Swapping side chains in a minibinder for thymidylate kinase

The target is thymidylate kinase from Gammaproteobacteria.

Target sequence: MNEQKQQRQPAPHEKIAPGQFITFDGIDGAGKSTQIELLANALRQQGKTVHVTREPGGTVISEKIRELLLSTEQQMTTMTELLLMFAARAEHIQTVLKPKVAAGDWVICSRFTDATMAYQGYARGADLAVITQLAALVHDDFQPSLSFLLDLPAEAAAVRRQHRGEAIDRFEAEALSFMQRVRDGYLAIAHAHPERCVVVDATQSVEQMAAVISQAVSRL

Starting binder sequence: MARDRDDRDDRDDRDDRDDRDDREDRALDEVEETLIYLARSTKNKHLRRIWEALLRIAERVKRRRRR

Folding the sequences together gives this model.
Amino acid sequence: MNEQKQQRQPAPHEKIAPGQFITFDGIDGAGKSTQIELLANALRQQGKTVHVTREPGGTVISEKIRELLLSTEQQMTTMTELLLMFAARAEHIQTVLKPKVAAGDWVICSRFTDATMAYQGYARGADLAVITQLAALVHDDFQPSLSFLLDLPAEAAAVRRQHRGEAIDRFEAEALSFMQRVRDGYLAIAHAHPERCVVVDATQSVEQMAAVISQAVSRL
Amino acid sequence: MARDRDDRDDRDDRDDRDDRDDREDRALDEVEETLIYLARSTKNKHLRRIWEALLRIAERVKRRRRR
């Protein structure tokens, strides 16, 4: 364990190794917040500086845009919604994510552009090429080092939400169909991007999922 | 909003569509106002260019809806 203390000795302003940007995605109920907390704690115990954030949001301006998205989401065209999402994302990337990674910090973000592809693209039918072009504009060359997709069948996610006291959606059949399309979208994204995506079986125990995530992160 | 002079009997569907179109136009106007404010407010030139590019896209979308 002496090596962990040695990693804390070099002068921070001389540190050249950049940090890492890690995203967590999955339908609600898949366990993102639990796994993010476990990973952040494990990395902090290894001496890493860890920033946990989310989208839409993560800055003062981006949280205001989030409020607008939540208050009018069902009243917007998908393109209008995408423009707001990517405006918030641009702010988050440029003022929080990139600077922290460049400073050597590890950044863990709940939802990112993969969520936009899965929800607005695959599940709601927005043109995937349009989303890809918006992403290229906003990200430039900034991409996650690892993207964890916590994969859970929509029916199992609904059961987990009930156990946490979340309201039951009275249009449950339509909600399940939608969430299945979201899940299928995430799986398609993972297959298209094996270089950064890790699919994690969310029917496993919390400890089993954390072990898979920890092992993938150890390879960075 | 330009409409065909067709004799439509679905008053509720027509009324809901007109209200939704009006709300969507106001939402797009708010997006443009937000992007203009953000582009004028930032000192980060790269972020300003991104928001200006998004604003140009929003303006194109708005023009298409008004045809």

All structures and binding outcomes here come from a model, and none is a measurement.

1. Problem: What happens when the starting binder, the first parent, takes phenylalanine in place of Arg23 and glycine in place of Asn44? Solution: It is predicted to bind more weakly, so the parent stays. Arg23, in the binder's first helix, rests against the target's Gln75, while Asn44, in a loop, only grazes the target's Gln94. The variant cannot be placed reliably. Losing a polar partner for Gln75 or loosening the loop could each be responsible.

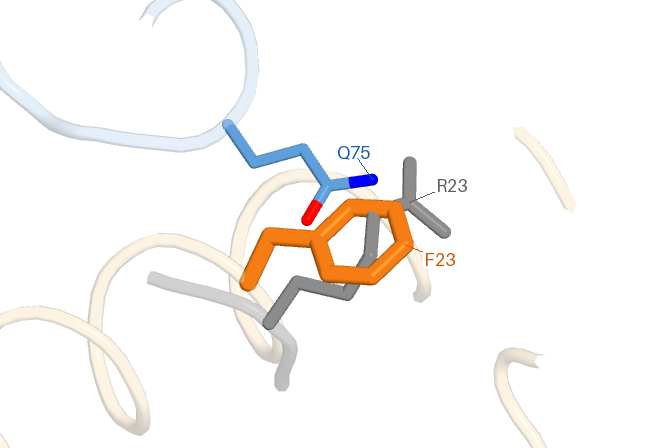
Phenylalanine in place of Arg23 beside target Gln75, overlaid on the parent's pose, with the old side chain gray, the new one orange and target residues blue. Each close-up shows one of several predicted models, with close polar atoms joined by dashes; the text goes by what most predictions agree on, which may be fewer bonds.

2. Problem: How does the binder fare with alanine in place of Glu24, isoleucine in place of Leu28 and asparagine in place of Glu30? Solution: It comes out behind in the prediction, and the parent is kept. In the parent's first helix, Glu24 lies against target Thr77, while Leu28 and Glu30 brush target Thr80 and Leu68. Alanine may be too short to reach Thr77, and asparagine suits helices poorly, but the variant's pose is too uncertain to tell.

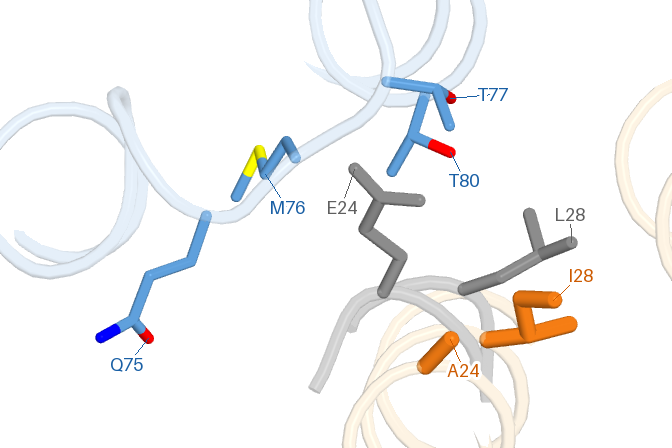
Alanine in place of Glu24 and isoleucine in place of Leu28, overlaid on the parent's pose, with target Gln75, Met76, Thr77 and Thr80.

3. Problem: What comes of leucine in place of Glu24, leucine in place of Ala27 and glutamine in place of Asn44? Solution: The model rates this variant less likely to bind, and it is dropped. Binder Ala27 lightly touches target Met76 and Thr80, where leucine might be too bulky. The swaps also alter the residues facing target Thr77 and Gln94, and no dependable pose emerges to separate their effects.

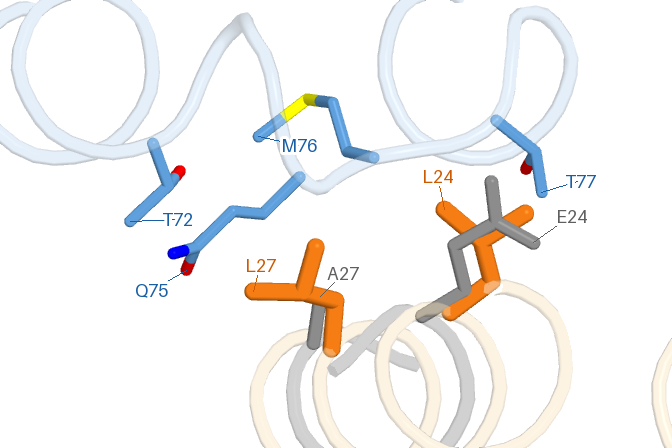
Leucines in place of Ala27 and Glu24, with target Thr72, Gln75, Met76 and Thr77.

4. Problem: What does phenylalanine in place of Trp51 do? Solution: This swap is predicted to improve binding, and the variant becomes the parent. Trp51, in the second helix, lies against target Ala87 and Glu91 and hydrogen-bonds to the backbone of Ala87. Phenylalanine keeps the packing without that bond, and binder His46 loses touch with target Gln94. The contacts alone do not explain the gain, though the smaller ring may fit more easily against the target's helix.

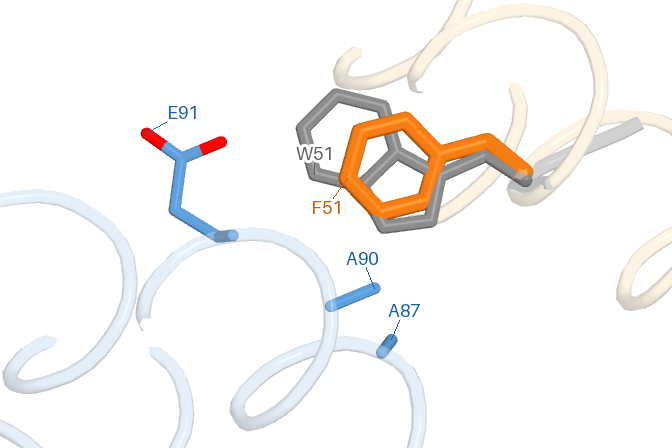
Phenylalanine in place of Trp51, with target Ala87, Ala90 and Glu91.

5. Problem: What follows from lysine in place of Ala2, leucine in place of Val31 and methionine in place of Ala58? Solution: The binder is predicted to bind far more weakly, so the parent stands. Its Ala2 makes no lasting contact, but Val31 sits against target Thr80 and Leu84, and Ala58 skims target Leu83. Enlarging a side chain on each helix may overcrowd this patch, although the model offers no trustworthy pose to confirm it.

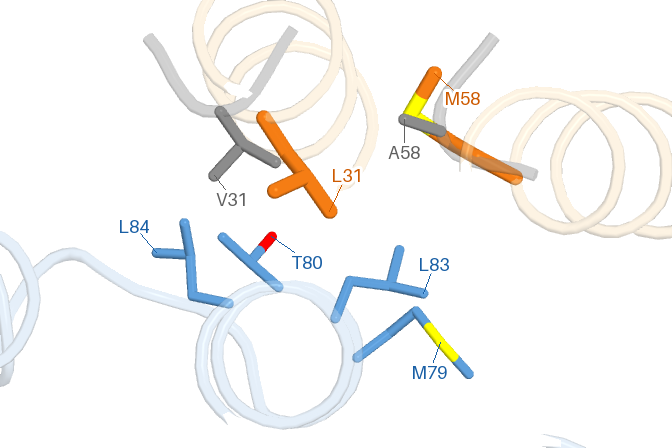
Leucine in place of Val31 and methionine in place of Ala58, with target Met79, Thr80, Leu83 and Leu84.

6. Problem: How does the binder respond to threonine in place of Glu24, isoleucine in place of Thr34 and asparagine in place of Leu47? Solution: Together they are predicted to impair binding, and none is kept. Binder Leu47 nestles against target Ala90, Glu91 and Gln94, a surface that short, polar asparagine would probably cover less well. Glu24's contact with target Thr77 and Thr34's faint ones with target Ile65 and Leu68 may also suffer. The variant's placement is unclear, leaving the cause open.

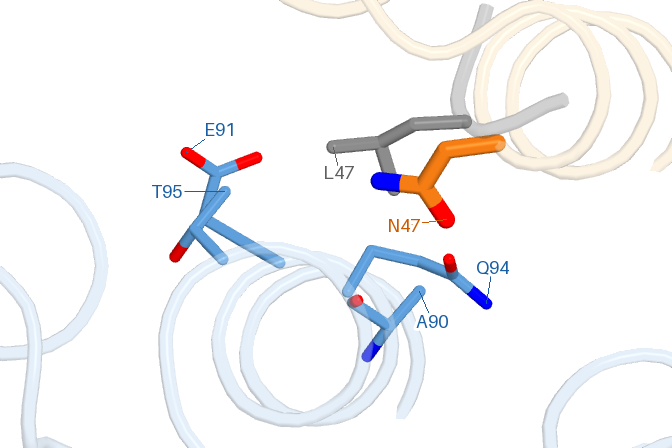
Asparagine in place of Leu47, with target Ala90, Glu91, Gln94 and Thr95.

7. Problem: What is the effect of glutamine in place of Arg3, glutamate in place of Asp7 and isoleucine in place of Leu38? Solution: The variant comes out far behind in the prediction and is set aside. Of these binder residues, only Leu38, in the first helix, has a steady partner, target Ile61. Isoleucine branches closer to the backbone and may fit there poorly, but with no reliable pose, so large a drop remains unexplained.

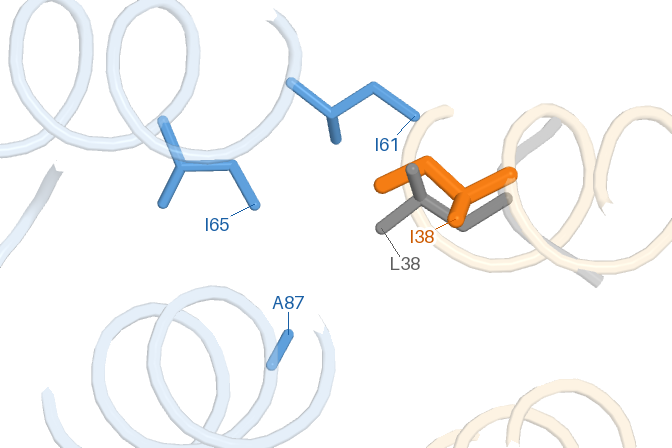
Isoleucine in place of Leu38, with target Ile61, Ile65 and Ala87.

8. Problem: What happens with glycine in place of Ala2, phenylalanine in place of Arg5 and isoleucine in place of Glu30? Solution: This binder is predicted to bind more tightly and takes over as parent. Where Glu30 only brushes target Leu68, isoleucine settles against it, a natural pairing of nonpolar side chains. Binder Val31 also gains target Leu83, and His46 hydrogen-bonds to target Asp140. Positions 2 and 5, in the opening loop, still hold no steady contact, so Ile30 is a plausible contributor, though it is not tested alone.

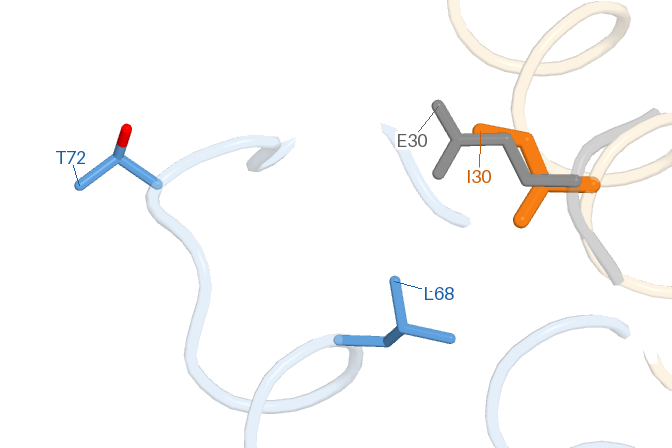
Isoleucine in place of Glu30, with target Leu68 and Thr72.

9. Problem: How does the binder fare with phenylalanine in place of Arg23, glutamine in place of Leu54 and isoleucine in place of Val61? Solution: By the model it is far less likely to bind, and the parent remains. On the second helix, Leu54 meets target Ala87 and Leu137, and Val61 meets target Met79. Glutamine would put a polar amide into a greasy patch, which is probably costly. Yet Arg23's contact with target Gln75 is also at stake, and the variant has no settled pose.

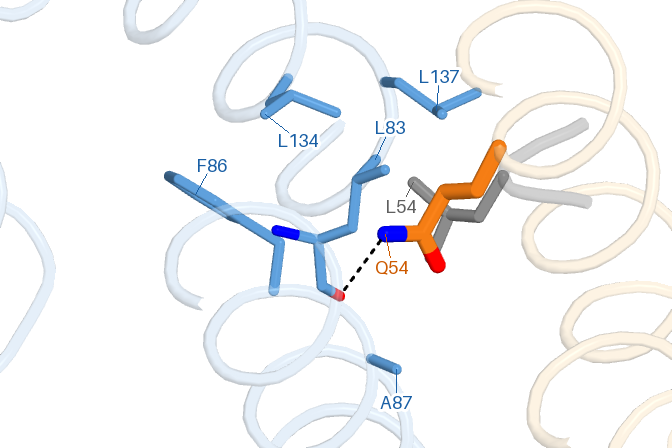
Glutamine in place of Leu54, with target Leu83, Phe86, Ala87, Leu134 and Leu137.

10. Problem: What comes of leucine in place of Arg23, phenylalanine in place of Leu47 and lysine in place of Ile50? Solution: These swaps are predicted to impair binding severely and are discarded. Lysine brings a charge to where binder Ile50 touches the target's nonpolar Val138. A rigid ring may not fit Leu47's place against target Ala90, Glu91 and Gln94, and target Gln75 again loses its arginine neighbor. Without a credible pose, each explanation is tentative.

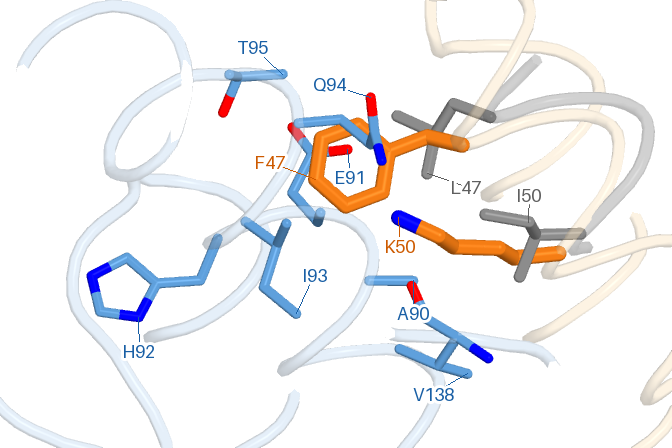
Phenylalanine in place of Leu47 and lysine in place of Ile50, overlaid on the parent's pose, with target Ala90, Glu91, His92, Ile93, Gln94, Thr95 and Val138.

11. Problem: What do serine in place of Ala27 and lysine in place of His46 do? Solution: The pair comes out ahead in the prediction, giving a new parent. Ser27, still small, makes firmer contact with target Thr80 than alanine does. Lys46 replaces histidine's hydrogen bond to target Asp140 with a salt bridge and leans on target Gln94. These gains seem to outweigh having the target's positive Lys98 nearby, though the credit cannot be divided between the swaps.

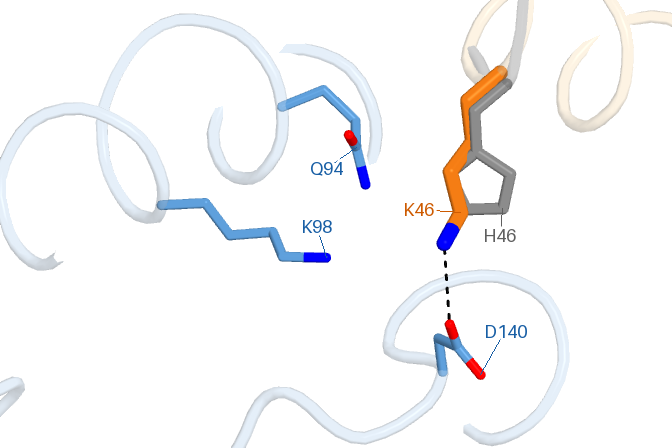
Lysine in place of His46, with target Gln94, Lys98 and Asp140.

12. Problem: What follows from glycine in place of Arg3, valine in place of Thr34 and lysine in place of Arg48? Solution: Predicted binding is about the same, so the parent is retained. Binder positions 3 and 48 have no steady partner before or after. Valine, shaped much like threonine, preserves position 34's contact with target Leu84. Binder Ile30 slips off target Leu68, which suggests that this contact is not essential.

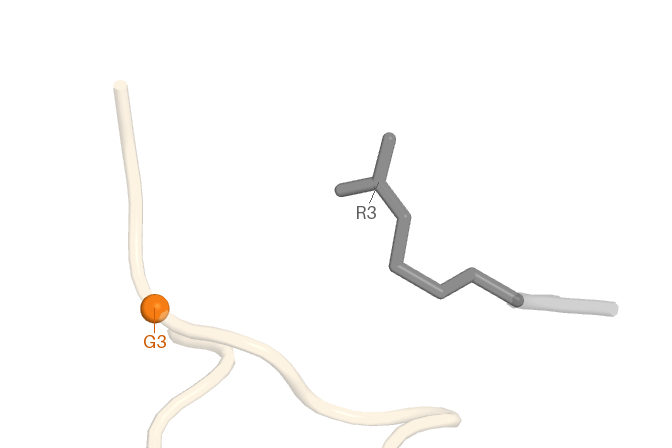
Glycine in place of Arg3, with the parent overlaid on the new pose and no target residue near enough to draw.

13. Problem: How does the binder respond to phenylalanine in place of Asp6, tyrosine in place of Asp9 and alanine in place of Val31? Solution: It is more likely to bind, by the model, and becomes the parent. Neither aspartate holds onto the target, but in a shifted pose both rings do. Phe6 tucks among target Pro56, Met85, Arg111, Ala115, Thr116 and Tyr119, and Tyr9 rests on target Ala175 and Phe178. Binder Phe5 now reaches target Glu81, while Asp7 comes against the like-charged target Asp28. Ala31 keeps target Leu83 but gives up Thr80 and Leu84. Burying the rings probably anchors the opening loop, although the smaller residue at 31 may also help.

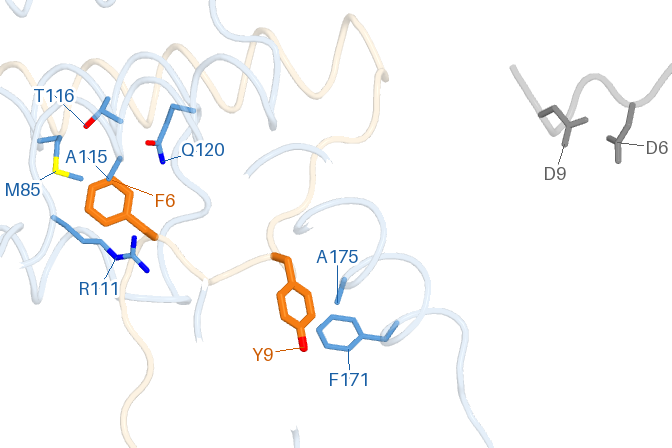
Phenylalanine in place of Asp6 and tyrosine in place of Asp9, with the parent overlaid on the new pose and target Met85, Arg111, Ala115, Thr116, Gln120, Phe171 and Ala175.

14. Problem: What is the effect of valine in place of Asp4? Solution: The prediction is roughly level, and the swap is not adopted. The parent's Asp4, in the opening loop, forms a salt bridge with target Arg111, whereas valine finds no lasting partner. The pose shifts, and binder Phe5 leaves target Pro56, Leu69 and Leu70. The contacts do not explain why these losses cost so little.

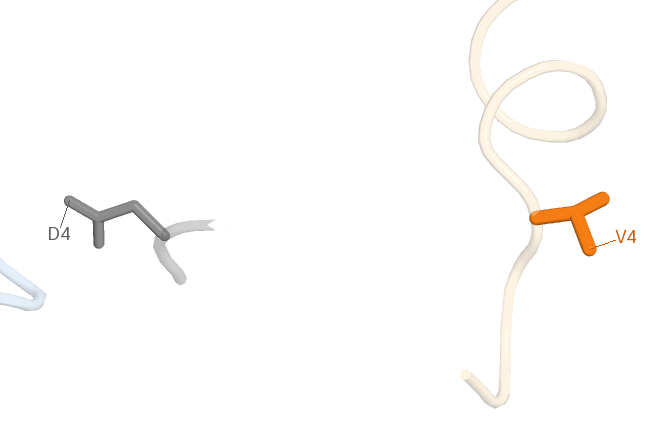
Valine in place of Asp4, with the parent overlaid on the new pose and no target residue near enough to draw.

15. Problem: What happens with asparagine in place of Arg8 and alanine in place of Arg65? Solution: Binding is predicted to be little changed, and the parent stays. Binder Arg8 lies along target Leu70 and hydrogen-bonds to its backbone, and the shorter asparagine does neither. Position 65, in the second helix, has no steady contact either way. As the pose moves, binder Asp4 parts from target Arg111 and Phe5 from target Pro56, hinting that this loop can sit in more than one way.

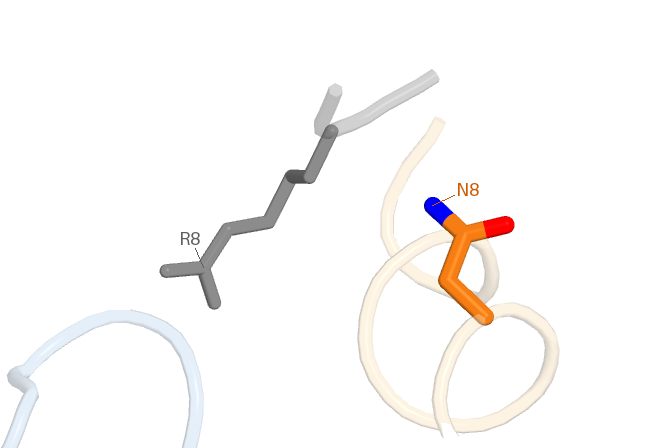
Asparagine in place of Arg8, with the parent overlaid on the new pose and no target residue near enough to draw.

16. Problem: What comes of arginine in place of Asp13 and leucine in place of Glu52? Solution: The variant is about as likely to bind, by the model, and is not carried forward. Reversing the charge at binder position 13 removes a salt bridge to target Arg124, while position 52, in the second helix, engages the target in neither design. The bridge may be worth little because water competes for both charges.

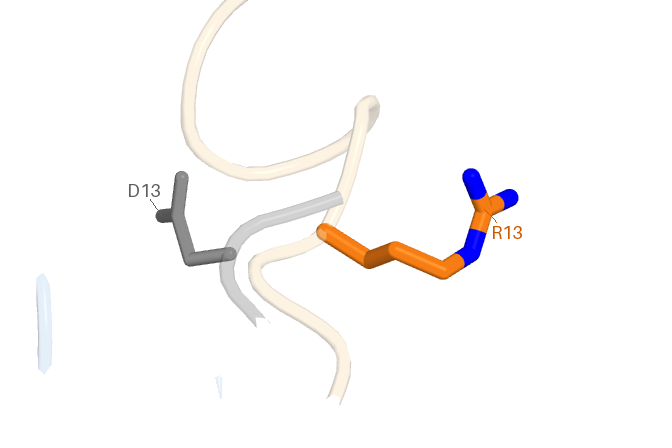
Arginine in place of Asp13, with the parent overlaid on the new pose and no target residue near enough to draw.

The best design overall comes from step 13. It carries the swaps from steps 4, 8, 11 and 13 and is predicted to bind far more tightly than the starting binder, with a confidently modelled interface.

Final binder sequence: MGRDFFDRYDRDDRDDRDDRDDREDRSLDIAEETLIYLARSTKNKKLRRIFEALLRIAERVKRRRRR

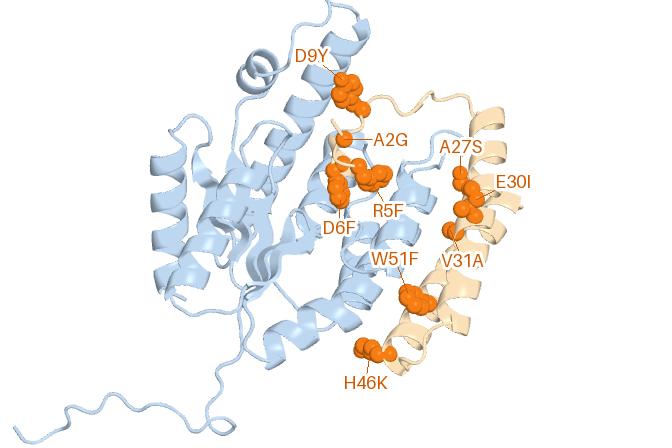
The whole final complex, with the target pale blue, the binder pale orange and side chains that differ from the start as orange spheres.

What does this target want from a binder? The predictions favor a nonpolar face on the second helix: Leu47, Ile50 and Phe51 around target Ala87 and Ala90, then Ala53, Leu54, Ile57 and Val61 along target Leu137, Leu83 and Met79. Phenylalanine over tryptophan at 51 is the only gain traced to a single swap. At the edge of this face, lysine at 46 complements target Asp140.

On the first helix, the predictions favor small residues at 27 and 31. In the final model, Ser27 hydrogen-bonds to the backbone of target Gln75 and Thr77, and Ala31 meets target Leu83, with Ile30 nearby on target Leu68. In the opening loop, they favor aromatic rings: Phe5 and Phe6 around target Pro56 and Met85, and Tyr9 by target Phe178. The loop's polar links from positions 4, 8 and 13 appear individually dispensable.

The predictions argue against leucine at 27 or 31, polar or charged residues at 47, 50 and 54, a ring at 47, and replacing Arg23, Glu24 or Leu38. Each of these swaps is tried only alongside others, so they are cautions rather than rules.